Client: How can an antibody grip a surface where small hydrophobic patches lie among acidic side chains and arginines? That is the problem posed by this site on large ribosomal subunit protein bL17 from Staphylococcus aureus.

The target sequence is: MGYRKLGRTSDQRKAMLRDLATSLIISERIETTEARAKEVRSVVEKLITLGKKGDLASRRNAAKTLRNVEILNEDETTQTALQKLFGEIAERYTERQGGYTRILKQGPRRGDGAESVIIELV

The starting antibody Fv is: VH: EVQLVQSGAEVKKPGSSVKVSCKASGGTFSDYAISWVRQAPGQGLEWMGAIALLIDTTNYAQKFQGRVTITADESTSTAYMELSSLRSEDTAVYYCARADGLFSYLAYWGQGTLVTVSS VL: NFMLTQPHSVSESPGKTVTISCTRSSGNIGNSYVQWYQQRPGSAPTTVIYENSKRPSGVPDRFSGSIDSSSNSASLTISGLKTEDEADYYCQSFVVPLIGTVFGGGTKLTVL

In silico complex, binder last:
Amino acid sequence: MGYRKLGRTSDQRKAMLRDLATSLIISERIETTEARAKEVRSVVEKLITLGKKGDLASRRNAAKTLRNVEILNEDETTQTALQKLFGEIAERYTERQGGYTRILKQGPRRGDGAESVIIELV
Amino acid sequence: EVQLVQSGAEVKKPGSSVKVSCKASGGTFSDYAISWVRQAPGQGLEWMGAIALLIDTTNYAQKFQGRVTITADESTSTAYMELSSLRSEDTAVYYCARADGLFSYLAYWGQGTLVTVSS
Amino acid sequence: NFMLTQPHSVSESPGKTVTISCTRSSGNIGNSYVQWYQQRPGSAPTTVIYENSKRPSGVPDRFSGSIDSSSNSASLTISGLKTEDEADYYCQSFVVPLIGTVFGGGTKLTVL
């Protein structure tokens, strides 16, 4: 009986994309399925565009997507994901118009054989 | 209904290893993070690490790095925590807990597994 | 890394109000969400507050949470205390990606 073959609700899909987008901003490189990577690419490129714009309205809009979490820097200071987006990430892409991410194929994941990819910031 | 059912209590000798299982029911197993949290007698909660299948990542608290291994089997919706080189200080109740996302609170907790390390 | 410091114990009479503090040692309390967990003797923890001030379904509205940037702390406030509120309470926050979850040391609430 196939009761557990229910797809994600719209709210669950939004929550998953927020998690993936936040993870990509934090780590700049994540491994996931190809389908998820393609969906989150659009979200993260919009976030980087908001970061480049840099104003308060853009910061508030990005905060609707990014989770409120801290990153531990190598020098043991901390910053939020939002601070990283509007700081070092935005500065990195000052001269670039779009194309902030790339997807690299990796082969099947262990277990179910779904295509595994890396998505990373360029 | 989300439920986390853990394996039963264990008594171990110093120097050995223990592997505790945590079977999750309800929801899509790969979308959630499973944390392991322990509690020594009379002490507070201590986070050990977590696994997040959505991004194929496992993170460990630095105190346990090198002694703890957290894994998961998606086909059985079961997470595992293995702690090696056991000492008497590792006597504790070990909990698994599920966050409904990578950055969410620990919404569901297993019943706990008592691990006693004695000579 | 930061630590979350809680008082070891608090006590108050039934019907009264108690506040349990959770002070963050470094950085800004507002940079990560704070959760509060209740643990009754012999039981696993349960969530009473998440995302600083939100209650999960089924948690009475006499439980409230707040943060205060000036004292760099979070607070759990329980009004109309009942004897069943006697439990240990833990605050919790996140540091990602490397360290993950930080718990406070816990506060034993006694209702006398």

Consultant: The structures are computed, and each binding change reflects a model's assessment of the predicted interface, not a measurement. H: and L: mark the binder's heavy and light chains, each numbered sequentially; unprefixed residues are the target's.

Client: H:Asp56 sits near the like-charged Glu31, L:Phe94 has no consistent contact, and L:Val96 rests on Glu70. Does the H:Asp56→Asn + L:Phe94→Arg + L:Val96→Asp mutant lose affinity?

Consultant: No, it gains predicted affinity and becomes the best design so far. H:Asn56 hydrogen-bonds to Glu31, while both new light-chain residues only graze the target. Relief of charge repulsion is a plausible reason, though no edit is isolated here.

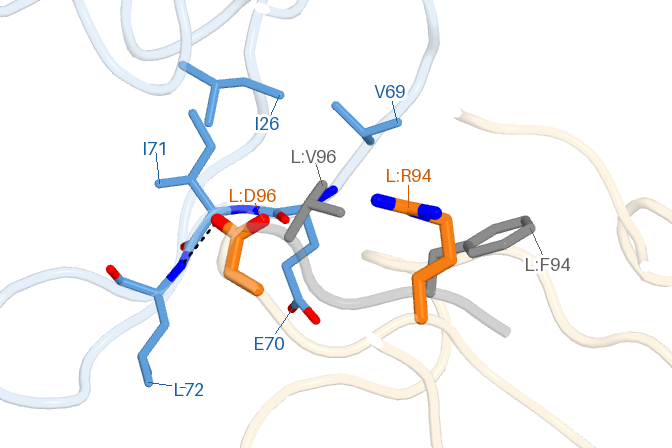
L:Val96→Asp and L:Phe94→Arg with Ile26, Glu70 and Leu72, showing old side chains in gray, new ones in orange and target residues in blue. The close-ups each come from a single predicted structure, whose polar contacts are dashed; only those that persist from model to model count as bonds in the text.

Client: L:Leu98 lies against Ser23 and Ile26. Gain, loss or no change from L:Leu98→Ile?

Consultant: Essentially no predicted change, so leucine stays. Isoleucine merely brushes Ile26 and Ser27, but new contacts, including L:Pro97 against Ile71, may compensate.

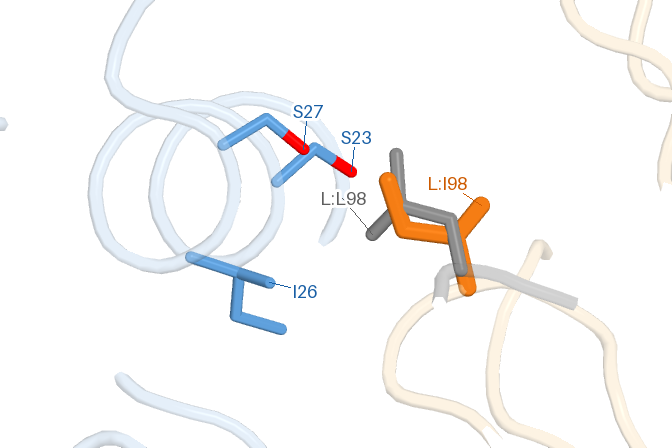
L:Leu98→Ile beside Ser23, Ile26 and Ser27.

Client: L:Asp96 skims Ile26, Glu70, Ile71 and Leu72. What consequence does reverting it, L:Asp96→Val, have?

Consultant: Predicted binding is about unchanged, and aspartate stays. Valine meets Ile26 and Val69, with backbone hydrogen bonds to Glu70 and Leu72. The earlier gain therefore probably comes from one or both of the other edits.

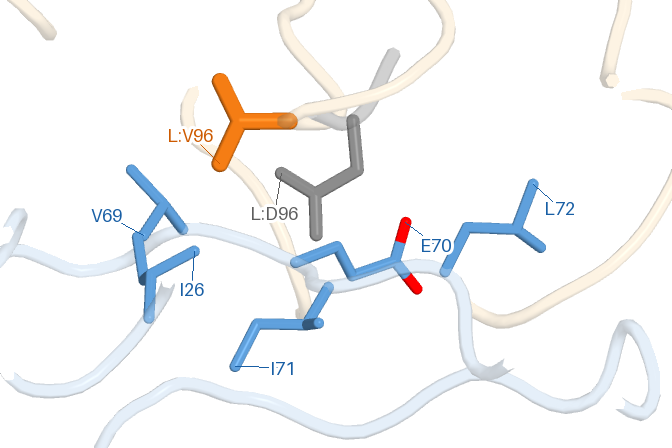
L:Asp96→Val with Ile26 and Val69 through Leu72.

Client: H:Ile55, in the second heavy-chain binding loop, contacts Ser23 and Ile30. Is H:Ile55→Leu favourable?

Consultant: No, it is predicted to be unfavourable. Leucine keeps both partners, but neighbouring H:Leu54 loses its backbone hydrogen bond to Thr32. The different branching may shift the loop.

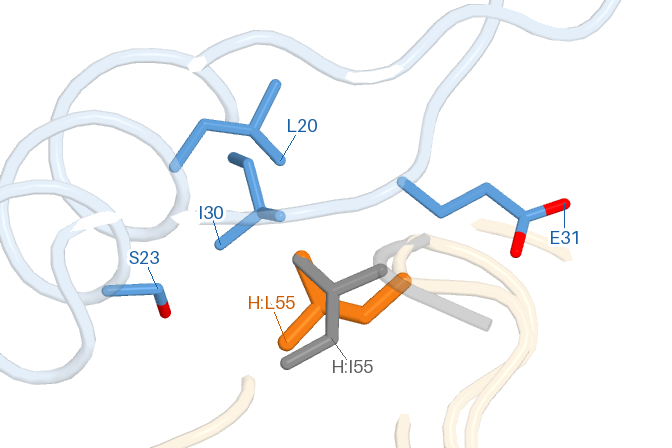
H:Ile55→Leu beside Ser23 and Ile30.

Client: H:Phe103, in the third heavy-chain loop, nestles among Asp19, Thr22, Ser23, Ile26, Arg67 and Val69. Does H:Phe103→Tyr compromise recognition?

Consultant: No, modelled recognition is about the same, and phenylalanine stays. Tyrosine keeps most of the packing and hydrogen-bonds to Ser23, a bond perhaps offset by H:Ile55 losing its contacts.

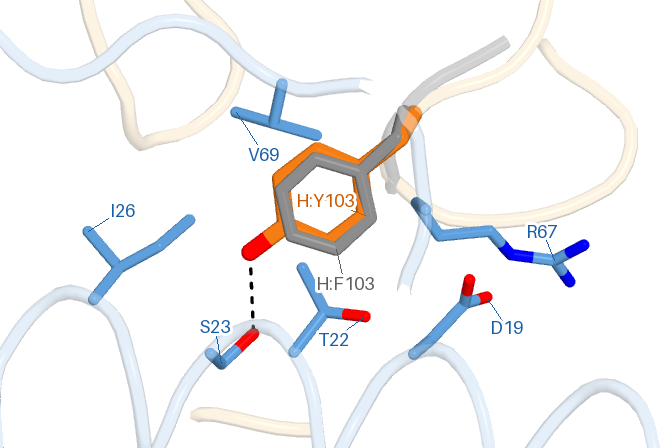
H:Phe103→Tyr among Asp19, Ser23, Ile26 and Val69.

Client: Returning to H:Ile55, against Ser23 and Ile30, can you tell me whether H:Ile55→Tyr damages the interface?

Consultant: Yes, predicted binding suffers greatly. Tyrosine reaches Leu20 and hydrogen-bonds to Ser23 and the Asp19 backbone, but leaves Ile30, while H:Leu102 loses its packing against Asp19. The ring probably crowds this area.

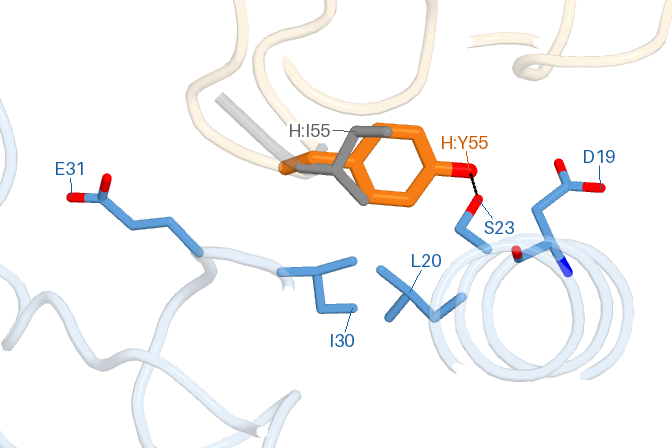
H:Ile55→Tyr with Asp19, Leu20, Ser23 and Ile30.

Client: H:Phe103 spans the Asp19 helix and the Val69 loop. Does the H:Phe103→Met mutant lose affinity?

Consultant: Yes, predicted affinity drops. Methionine retains the other partners but misses Ile26. A flexible chain seems to fill this space less well than either aromatic ring.

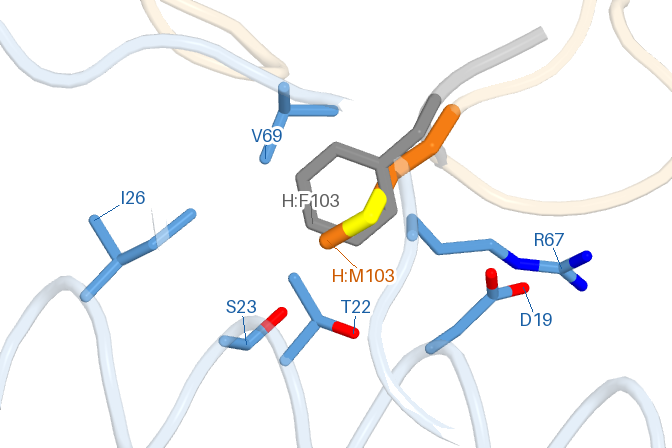
H:Phe103→Met among Thr22, Ile26, Arg67 and Val69.

Client: H:Asn56 hydrogen-bonds to Glu31. Gain, loss or no change from H:Asn56→Arg?

Consultant: No real change is predicted, so asparagine stays. Arginine lies against Glu31 without a hydrogen bond or salt bridge. Avoiding negative charge here may matter more than any particular bond.

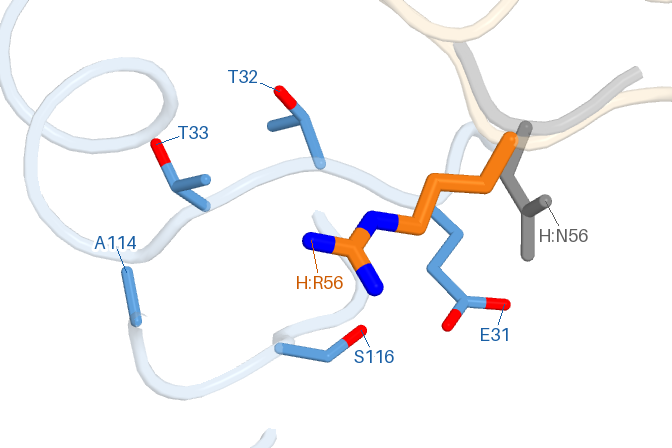
H:Asn56→Arg near Glu31 and Thr32.

Client: L:Tyr33, in the first light-chain loop, leans on Asn68. What does L:Tyr33→Arg do to binding?

Consultant: Predicted binding becomes slightly stronger, making this the best design so far. Arginine hardly reaches Asn68, but adjacent L:Ser32 gains a hydrogen bond to Glu70. Positive charge may suit this acidic neighbourhood.

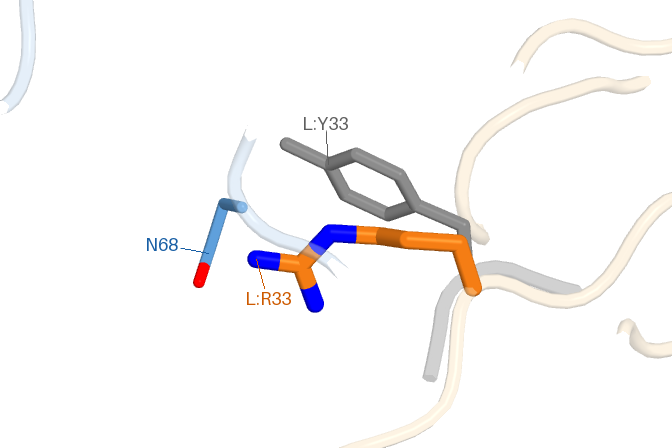
L:Tyr33→Arg beside Asn68.

Client: H:Thr28 grazes Arg8 and Gln12. Is H:Thr28→Ser favourable?

Consultant: It is neutral in the prediction and is not kept. Serine settles against Arg8, with contacts elsewhere both gained and lost. Threonine's methyl group appears dispensable.

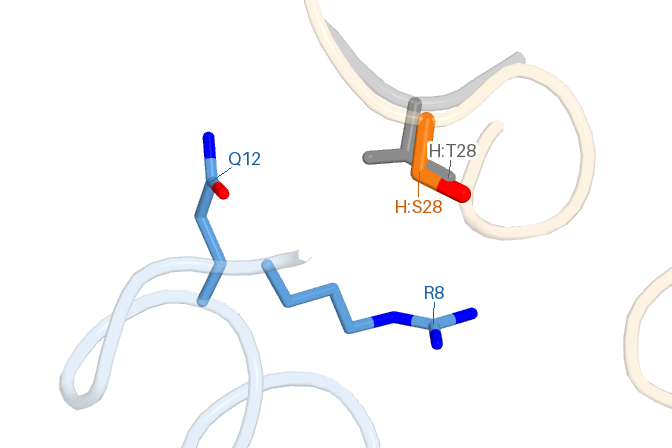
H:Thr28→Ser near Arg8 and Gln12.

Client: H:Leu53 has no consistent target contact. Does H:Leu53→Pro compromise recognition?

Consultant: No, predicted recognition improves slightly, and this becomes the best design so far. Proline only brushes Arg36, while H:Thr28 meets Arg8 and L:Arg33 hydrogen-bonds to the Asn68 backbone. The benefit may be indirect, through loop shape.

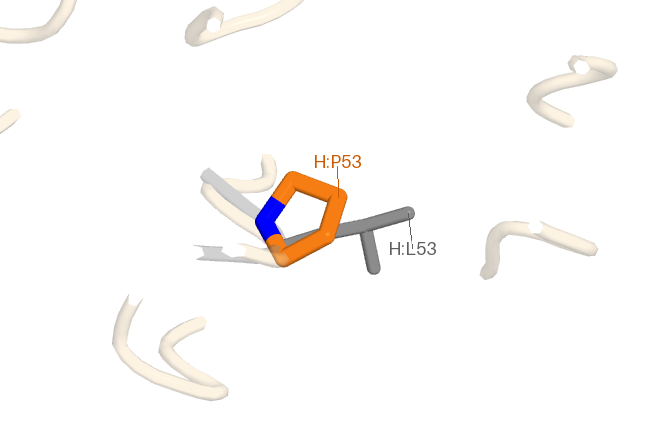
H:Leu53→Pro, with no target residue close enough to draw.

Client: H:Asp31 salt-bridges Arg8 and touches Met16, L:Asn28 skims Glu70 and Thr78, and L:Arg33 bonds to Asn68. Does H:Asp31→Phe + L:Asn28→Lys + L:Arg33→Ser damage the interface?

Consultant: No, binding is expected to hold, though the edits are not kept. Phenylalanine rests on Gln12 and Met16, and neither new light-chain residue makes steady contact. Gains and losses could be cancelling.

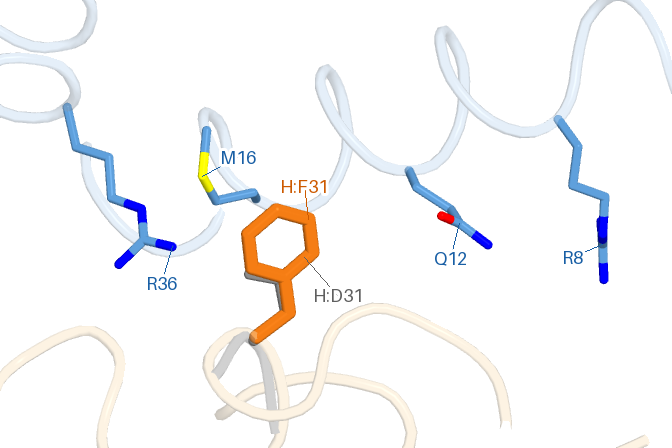
H:Asp31→Phe with Arg8, Gln12 and Met16.

Client: H:Ile55 now contacts just Ile30. Does the H:Ile55→Leu mutant lose affinity in this background?

Consultant: Yes, predicted affinity falls again. Leucine touches Ser23 and Ile30, but the H:Leu54 backbone bond to Thr32 disappears once more, supporting the idea that isoleucine helps position the loop.

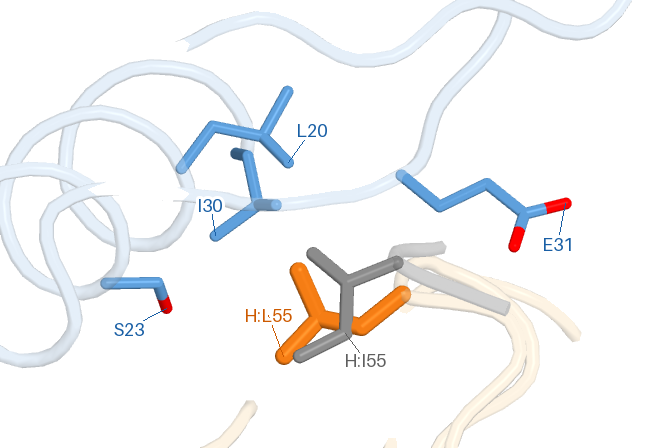
H:Ile55→Leu with Leu20, Ser23 and Ile30.

Client: Besides bonding to Thr32, H:Leu54 sits against Met16, Leu20 and Arg36. Gain, loss or no change from H:Leu54→Phe?

Consultant: A large predicted loss. Phenylalanine keeps the backbone bond but trades Arg36 for Asp19, and H:Asp31 loses its Arg8 salt bridge and Met16 contact. The ring is probably too bulky to seat as leucine does.

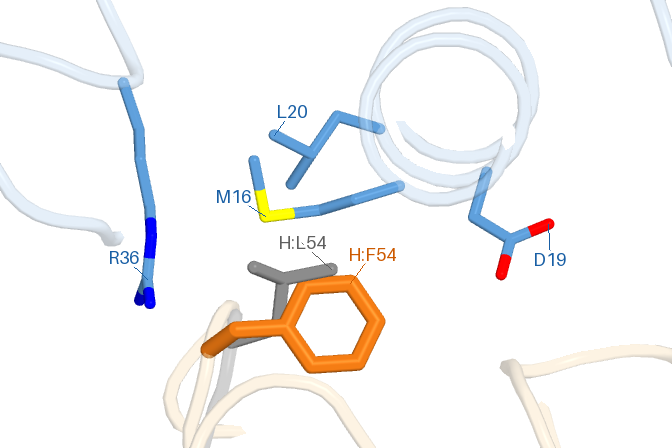
H:Leu54→Phe among Met16, Asp19, Leu20 and Arg36.

Client: H:Leu54 occupies that patch, H:Ile55 touches Ile30, and L:Asn31 contacts Glu70 and hydrogen-bonds to Thr78. What follows from H:Leu54→Phe + H:Ile55→Met + L:Asn31→Thr?

Consultant: Predicted binding becomes far weaker, and the pose is too uncertain to read contacts from. H:Leu54→Phe is damaging alone and could suffice; the other edits' effects are unresolved.

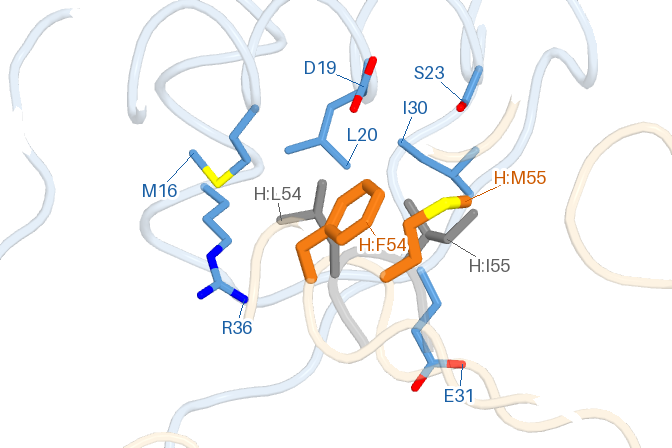
H:Leu54→Phe and H:Ile55→Met with Met16, Leu20 and Ile30.

Client: H:Phe29 has no steady contact, H:Leu102 holds Asp19 through packing and a backbone hydrogen bond, and L:Asp96 skims Ile26 and Glu70 through Leu72. Is H:Phe29→Leu + H:Leu102→Arg + L:Asp96→Leu favourable?

Consultant: No, it is predicted to be highly unfavourable, with no reliable binding arrangement. Arginine might disrupt the fit at Asp19 despite its opposite charge, but no single edit can be blamed.

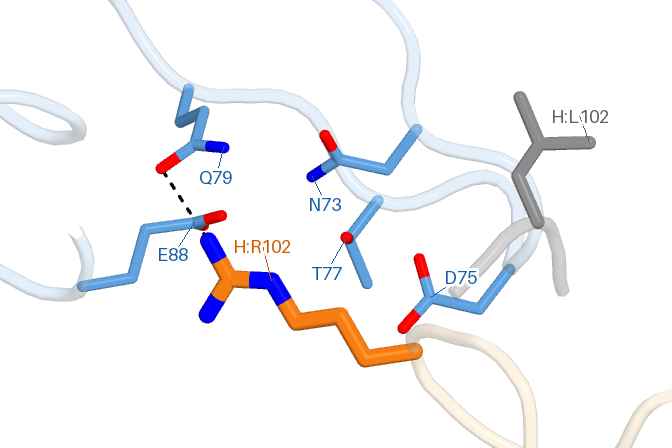
H:Leu102→Arg near Asn73, Asp75 and Glu88, with the old binder laid onto the new pose.

Client: H:Pro53 lightly touches Arg36. Does H:Pro53→Arg compromise recognition?

Consultant: No, modelled recognition is essentially unaffected, and proline stays. Arginine approaches the like-charged Arg109. The contacts do not explain this tolerance, but proline's rigidity seems inessential.

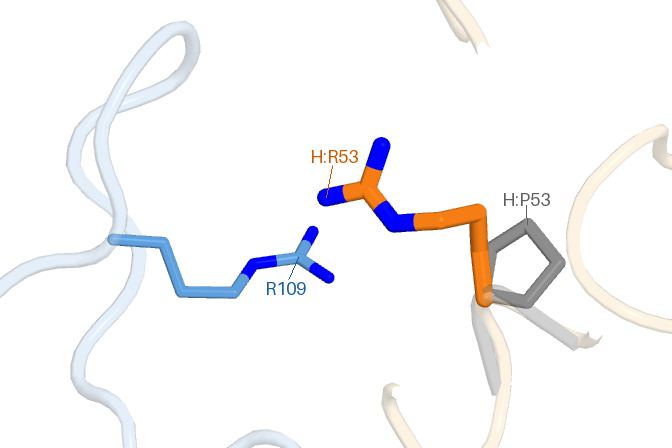
H:Pro53→Arg near Arg109.

Client: With H:Leu54 against Met16, Leu20 and Arg36, can you tell me whether H:Leu54→Tyr damages the interface?

Consultant: Yes, predicted binding suffers severely. Tyrosine hydrogen-bonds to Asp19 and keeps the Thr32 bond but, like phenylalanine, loses Arg36 and disturbs H:Asp31. Excess bulk again seems likely.

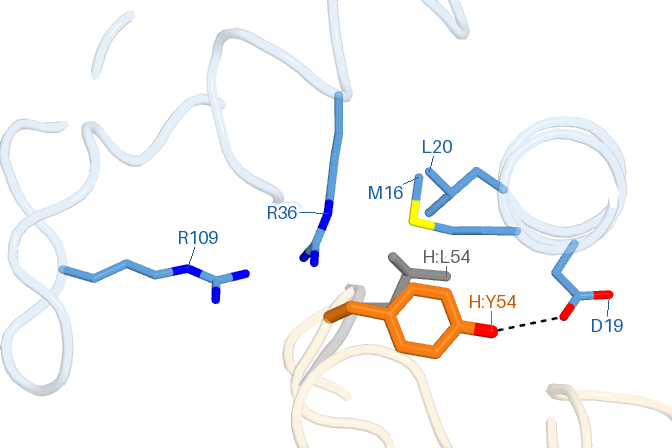
H:Leu54→Tyr among Met16, Asp19, Leu20 and Arg36.

Client: Which design is best overall?

Consultant: The one carrying H:Leu53→Pro + H:Asp56→Asn + L:Tyr33→Arg + L:Phe94→Arg + L:Val96→Asp. It is predicted to bind far better than the start, with a confidently modelled interface.

Its sequence is: VH: EVQLVQSGAEVKKPGSSVKVSCKASGGTFSDYAISWVRQAPGQGLEWMGAIAPLINTTNYAQKFQGRVTITADESTSTAYMELSSLRSEDTAVYYCARADGLFSYLAYWGQGTLVTVSS VL: NFMLTQPHSVSESPGKTVTISCTRSSGNIGNSRVQWYQQRPGSAPTTVIYENSKRPSGVPDRFSGSIDSSSNSASLTISGLKTEDEADYYCQSRVDPLIGTVFGGGTKLTVL

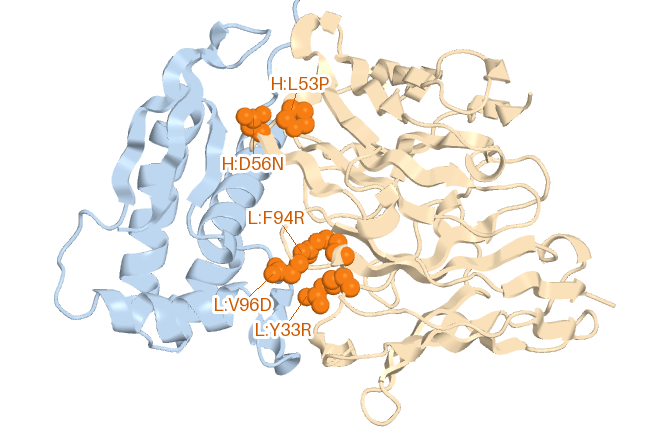
The whole final complex, with the target pale blue, the binder pale orange and side chains that differ from the start as orange spheres.

Client: What does this target want from a binder?

Consultant: The predictions favour closely fitting aliphatic side chains in the second heavy-chain loop: H:Leu54 on Met16, Leu20 and Arg36, its backbone bonded to Thr32, and H:Ile55 on Ile30. They favour an aromatic ring where H:Phe103 reaches Ile26. H:Leu102 on Asp19 looks worth keeping, though it is never edited alone.

Around that core, the predictions favour polar partners, apparently neutral or positive beside Glu31, with light-chain hydrogen bonds around Asn68 and Glu70. They argue against rings replacing H:Leu54 or H:Ile55, even rings that add hydrogen bonds, and against leucine replacing H:Ile55 or methionine replacing H:Phe103.